Side-chain changes in a nanobody designed against an SRPBCC family protein

The target was an SRPBCC family protein from Gammaproteobacteria: MVTIEHAFLIPAEINNVFTYLANPANDAGWQLSCKHSELLDSTPRVGSKYEIGFSFIGREMSFKGEITHLVPNELYAFKVVEGPFHYTGTYRFKPHPEGTWIEWVFEAEPGSFFGVLPPALLEKM

The starting nanobody, numbered sequentially and not by an antibody scheme, was: QVQLVESGGGLVQAGDSLRLSCAASGRTSVILMMAWFRQAPGKEREFVAAILDVLNIDYYADSVRGRFTISKDNAKNTVNLRMNSLKSEDTAIYYCAAAKKLLLTHYYDKELYDYWGQGTQVTVSS

Predicted starting complex, target first:
């Protein structure tokens, strides 16, 4: 089990931040290592499936995931059970005087190829 | 292919205002954010301001906050930099830059921008 925690401020209104980040279709636009992302549903909702691909040092990795939690302006969580390794992610959103405070938790499970993704994400977030 | 063209540079006196424009052309649909950088003689190119209109975010370097305003004309794919209360230390070549990613926390890192203009000279005399 590998757990990585990261926190950061986005100087924008919380509804705009949540709407953009809590949608896997947008991941290719803001995650530096993400090469493609697609929501397999018309809109994000709990149970929505998605496909996502990352490139790390010339190696492309593809995953399929599912939204597990979607609480407006508070919580966005997902699980990835198809791919080179399995992981979960959680975003917590909090109002801040200068915008929106994001607390992100990433957890990767043993028994798969892992340890490549988290450092690249942290370095470029 | 994306092309960025700056305009509006010139020679002004300290305390004056100046407005720079950057027009983007070509495959502009790939652009997710635009920014201004500047480079003074003998110094590294440094961040000035950036705009992410999808999130209503304007970023500013501390040295220009309160004096400079970045704005975007979406109909023309044009980003403007209005520079008020200019100082001699604002003398530099100003470059327009664009990125294919929303640089939410690394907006100041010139190496993460994909497209660059040729630059426009701003000279502020005492």
């Amino acid at each position: 089990m590998v757990t990585i925690e990261h926190a950061f401020l986005i100087p924008a209104e919380i509804n705009n931040v949540f709407t953009y980040l809590a949608n896997p279709a947008n991941d290719a636009g803001w995650q530096l290592s993400c090469k493609h992302s697609e929501l397999l549903d018309s809109t994000p909702r709990v149970g929505s499936k998605y496909e996502i691909g990352f490139s790390f040092i010339g190696r492309e990795m593809s995953f399929k995931g599912e939204i597990t939690h979607l609480v407006p302006n508070e919580l966005y969580a997902f699980k990835v059970v198809e791919g080179p390794f399995h992981y979960t992610g959680t975003y917590r959103f909090k109002p801040h005087p200068e915008g929106t405070w994001i607390e992100w938790v990433f957890e990767a499970e043993p028994g798969s190829f892992f340890g490549v993704l988290p450092p690249a994400l942290l370095e470029k977030m | 292919q994306v092309q960025l063209v700056e305009s509006g540079g010139g020679l002004v006196q300290a305390g004056d205002s100046l407005r720079l424009s950057c027009a983007a052309s070509g495959r502009t649909s790939v652009i997710l954010m635009m920014a201004w950088f500047r480079q003074a003689p003998g110094k590294e190119r440094e961040f000035v301001a950036a705009i992410l209109d999808v999130l209503n975010i304007d970023y500013y370097a501390d040295s220009v906050r309160g004096r400079f305003t970045i704005s975007k004309d979406n109909a023309k794919n044009t980003v403007n930099l209005r520079m008020n209360s200019l100082k001699s230390e604002d003398t530099a070549i100003y470059y327009c830059a664009a990125a294919k990613k929303l640089l939410l926390t690394h907006y100041y890192d010139k190496e993460l921008y994909d497209y660059w203009g040729q630059g426009t000279q701003v000279t502020v005399s005492s």

All structures and binding outcomes here were predicted by a model, and experiments might show something different.

Step 1. The first change was T to E at position 105, in the binder's CDR3 loop, where threonine lay against target F8 and hydrogen-bonded to the backbone of target M125. The variant was expected to be a stronger binder than the start, and the change was kept. Glutamate retained F8 and both touched and hydrogen-bonded to target H6, on the same strand. Its longer reach to this polar partner probably outweighed losing the M125 bond and a contact between binder H106 and target K124.

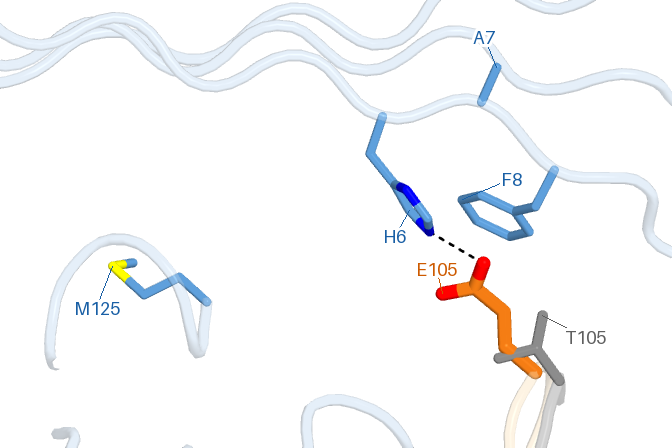
T (gray) to E (orange) at position 105, with target H6, F8 and M125 in blue. These views use one predicted model apiece and draw its polar contacts as dashes; the discussion ignores those that don't recur across predictions.

Step 2. L to I at position 102 altered a CDR3 residue that touched target Y20 and W30 and shared a backbone hydrogen bond with target G29. A much weaker binder than the best design so far was expected, so leucine stayed. Isoleucine preserved these contacts, but binder Y59 lost target P11. Branching nearer the backbone may have shifted the fit in this version of the loop, though the local contacts did not explain so large a drop.

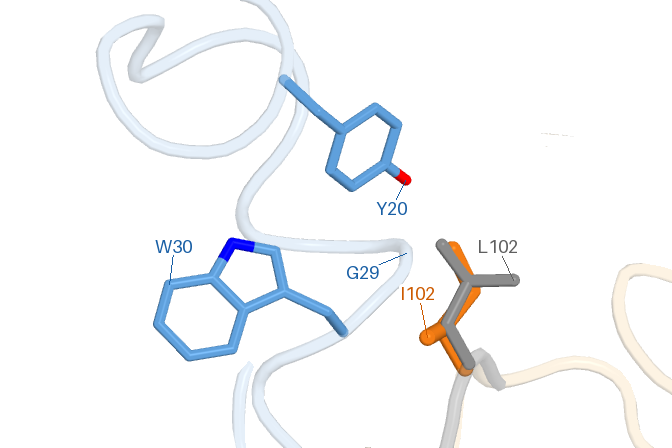
L to I at position 102, with target Y20, G29 and W30.

Step 3. E to F at position 105 replaced the glutamate that engaged target H6 and F8. Predicted binding was about the same, and E105 remained. Phenylalanine rested against target F8 and M125, so nonpolar packing may have made up for the missing hydrogen bond.

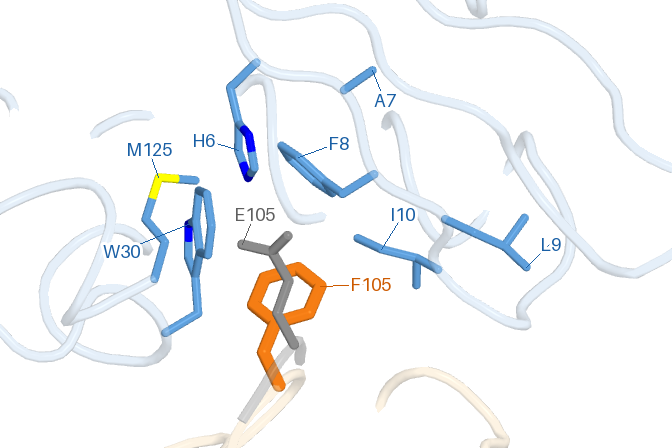
E to F at position 105, with target residues including H6, F8 and M125.

Step 4. In CDR3, H to V at position 106 replaced a histidine that by then touched target L32. The variant was expected to bind about as well as the best design so far and was not adopted. Valine made no lasting target contact, suggesting that the histidine's contact contributed little.

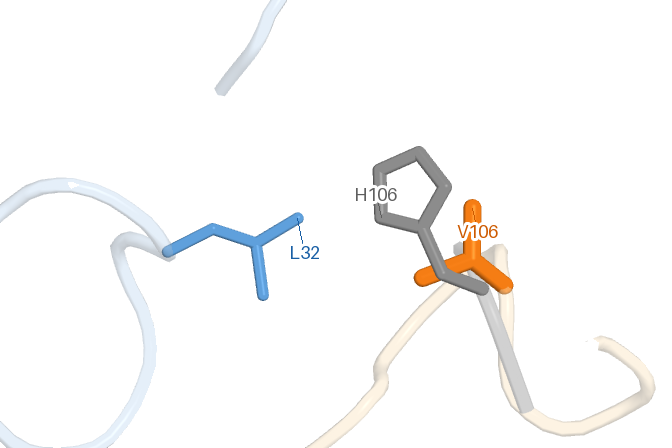
H to V at position 106, with target L32.

Step 5. I to E at position 57 changed a CDR2 residue that sat against P11 and A12 in a target loop. This was expected to be a far weaker binder, and I57 was retained. The complex could not be modelled reliably, leaving the new contacts unknown. A plausible cause was the cost of bringing a charged group against nonpolar proline and alanine.

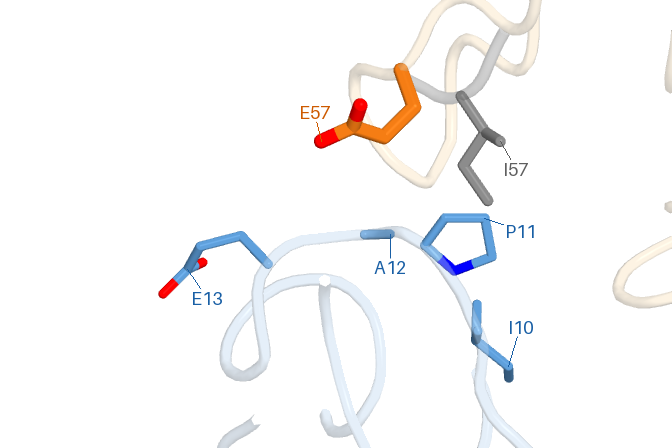
I to E at position 57, with target I10, P11, A12 and E13.

Step 6. L to F at position 104 altered a CDR3 leucine whose only partner was target W30. The result was expected to be a stronger binder and, carrying both F104 and E105, became the best design so far. Phenylalanine kept W30 and also reached target I10, on a strand, and L21, on a helix. The larger ring probably filled this hydrophobic patch better, even though binder L55 lost target Y20 and binder L102 lost target W30.

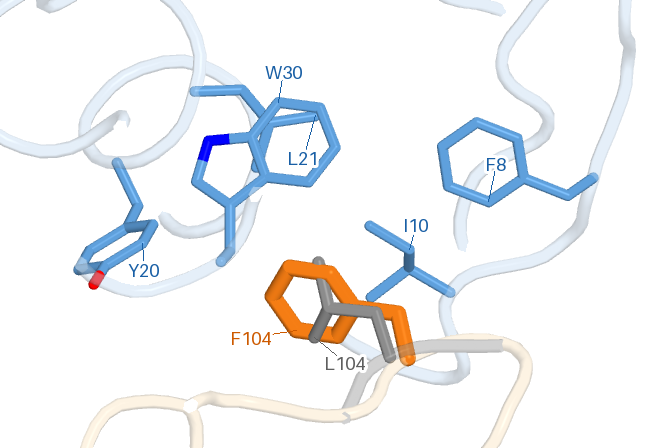
L to F at position 104, with target I10, L21 and W30 among the residues drawn.

Step 7. F to I at position 104 exchanged the ring touching target I10, L21 and W30 for a branched aliphatic group. The expectation was a weaker binder, so F104 stayed. Isoleucine held I10 and W30 but missed L21, consistent with an underfilled patch. Binder L55 moved from target N16 to Y20, and binder L102 regained target W30.

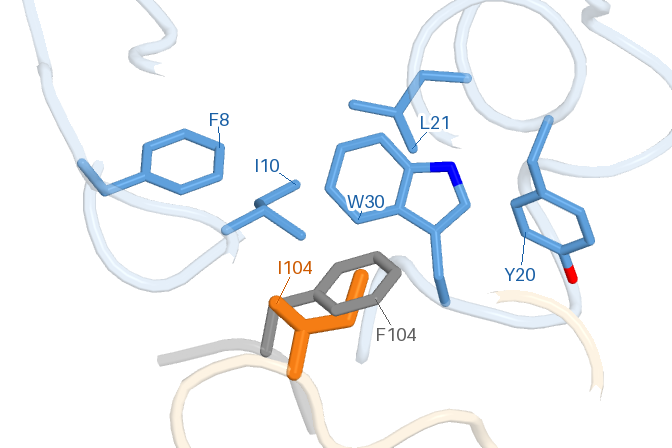
F to I at position 104, with target F8, I10, Y20, L21 and W30.

Step 8. L to I at position 102 was tried again, now alongside F104, with leucine touching target Y20 and bonded through its backbone to target G29. Expected binding was essentially unchanged, and L102 remained. Isoleucine kept both interactions and added target W30, while binder Y59 held on to target P11. The contrast with step 2 suggested that F104 made the loop more tolerant of this change.

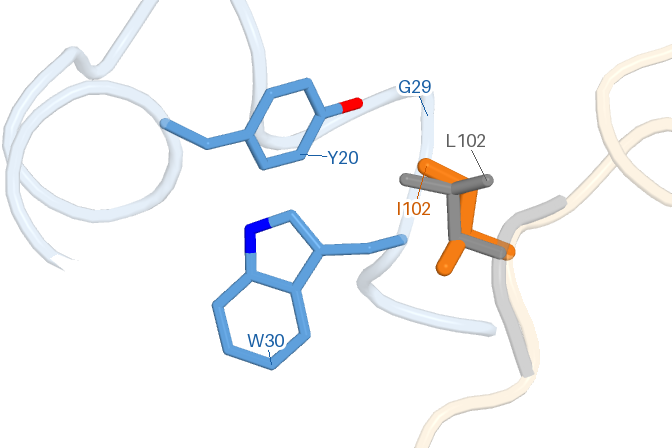
L to I at position 102, shown with target Y20, G29 and W30.

Step 9. V to I at position 30 enlarged a CDR1 residue with no persistent target contact. Neither a stronger nor a weaker binder was expected, and valine was kept. Isoleucine also stayed clear of the target, so its extra carbon presumably had nothing to pack against.

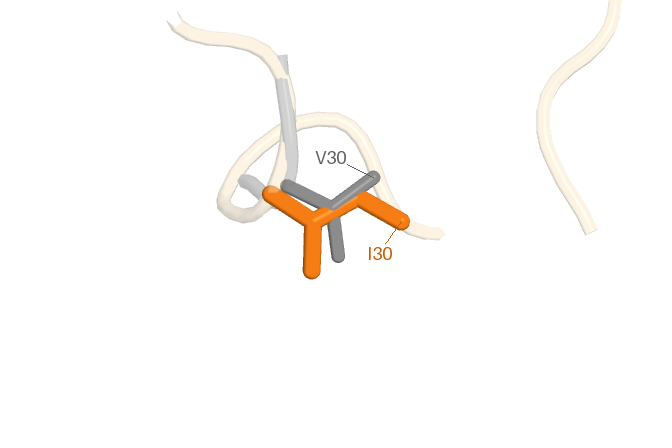
V to I at position 30, with no target residue near enough to show.

Step 10. In CDR2, V to L at position 54 lengthened a side chain resting on target Y20. Predicted binding stayed about level, and the change was not carried forward. Leucine touched only the same tyrosine, suggesting that either aliphatic group covered the ring adequately.

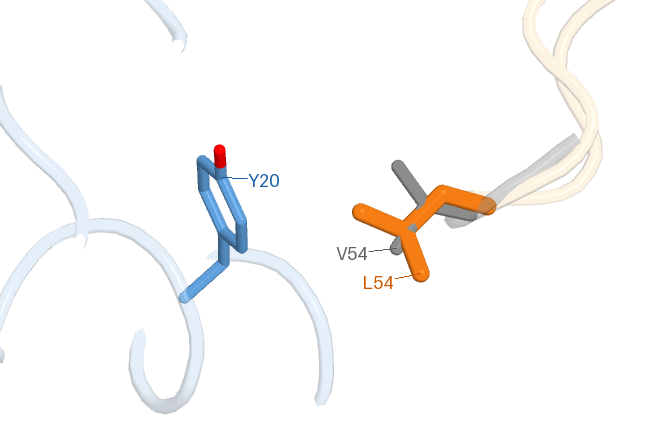
V to L at position 54, with target Y20.

Step 11. L to V at position 52 shortened a CDR2 residue that had no regular partner on the target. The variant was expected to be a comparable binder, and L52 stayed. Valine found no partner either, so the trimming probably left the interface intact.

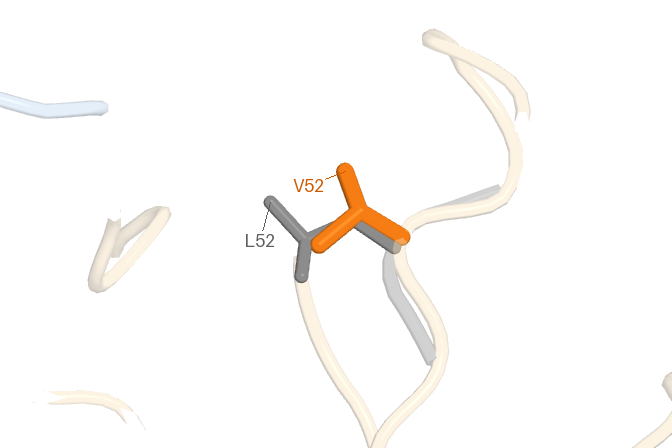
L to V at position 52, with no target residue in drawing range.

Step 12. D to E at position 53 extended an acidic CDR2 side chain that did not consistently meet the target. Little difference in binding was predicted, and aspartate remained. Glutamate carried the same charge, and its added length apparently brought no target group within reach.

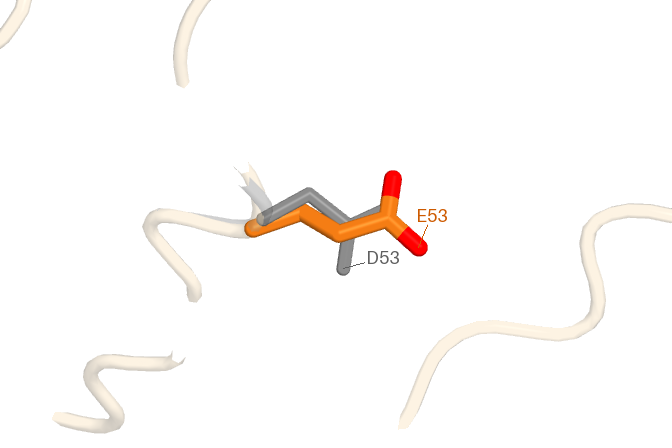
D to E at position 53, with no target residue close enough to appear.

Step 13. D to R at position 58 reversed the charge of another CDR2 residue lacking a stable target contact. A binder of similar strength was expected, and D58 was retained. Arginine did not engage the target either, which suggested that charge mattered little here, unlike at neighbouring position 57.

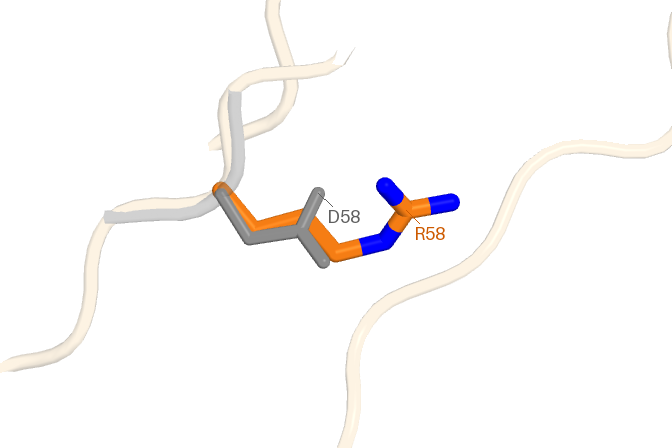
D to R at position 58, with no target residue near enough to draw.

Step 14. F to W at position 104 enlarged the ring lying against target I10, L21 and W30. This variant was expected to be a much weaker binder and was set aside. Tryptophan kept those partners and added target Y20, while binder L102 regained target W30, so lost contacts could not explain the result. Taken with leucine and isoleucine, it suggested a site that phenylalanine fitted and the bulkier indole strained.

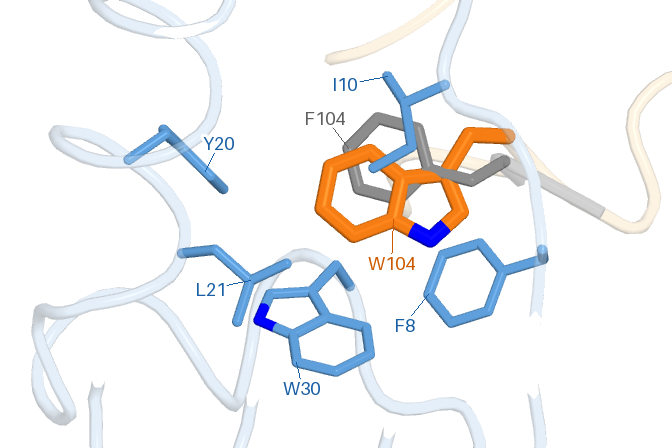
F to W at position 104, with target F8, I10, Y20, L21 and W30.

Step 15. L to V at position 55 shortened the CDR2 residue that touched N16 on a target helix. A far weaker binder was expected, and leucine was kept. Valine touched target Y20 instead. Reaching N16 may have mattered, since that contact also disappeared in step 7, although the exchange alone did not clearly account for the size of the effect.

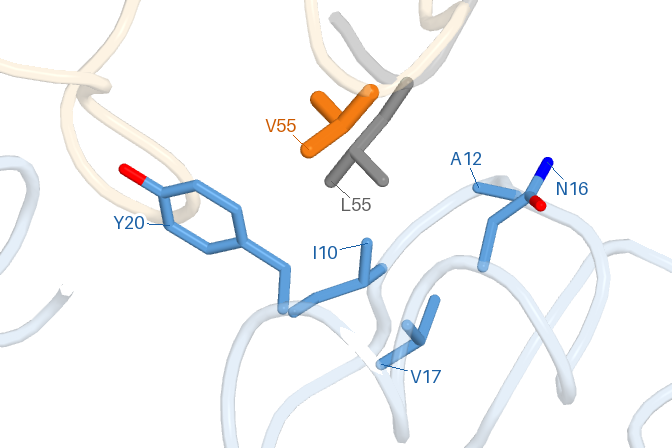
L to V at position 55, with target residues including N16, V17 and Y20.

The best design overall came from step 6 and combined T to E at position 105 with L to F at position 104. It had a confidently modelled interface and was expected to be a much stronger binder than the start.

Its sequence was: QVQLVESGGGLVQAGDSLRLSCAASGRTSVILMMAWFRQAPGKEREFVAAILDVLNIDYYADSVRGRFTISKDNAKNTVNLRMNSLKSEDTAIYYCAAAKKLLFEHYYDKELYDYWGQGTQVTVSS

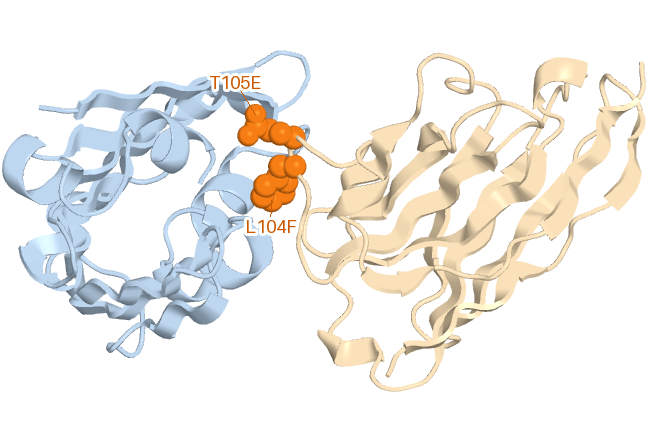
The final complex, with the target in pale blue, the binder in pale orange and the changed side chains F104 and E105 as orange spheres.

The predictions favored a largely hydrophobic interface carried by CDR3 and CDR2. Position 104 did best with phenylalanine against target I10, L21 and W30. At position 105, glutamate bonding to target H6 improved on threonine, and phenylalanine against target F8 and M125 served about equally well. Position 102 suited leucine beside target Y20, with its backbone bonded to target G29. In CDR2, the preferred residues were a nonpolar isoleucine at 57 against target P11 and A12 and a leucine at 55 long enough to reach target N16, while 54 accepted valine or leucine. Binder K101 hydrogen-bonded to the backbone of target A28, Q31 and C34, and binder L32 and Y59 touched target G29 and P11 respectively, but their side-chain requirements went untested.

The changes at binder positions 30, 52, 53, 58 and 106 brought no predicted gain. The predictions argued against smaller aliphatic residues or tryptophan at 104, glutamate at 57, valine at 55, and isoleucine at 102 when position 104 was leucine.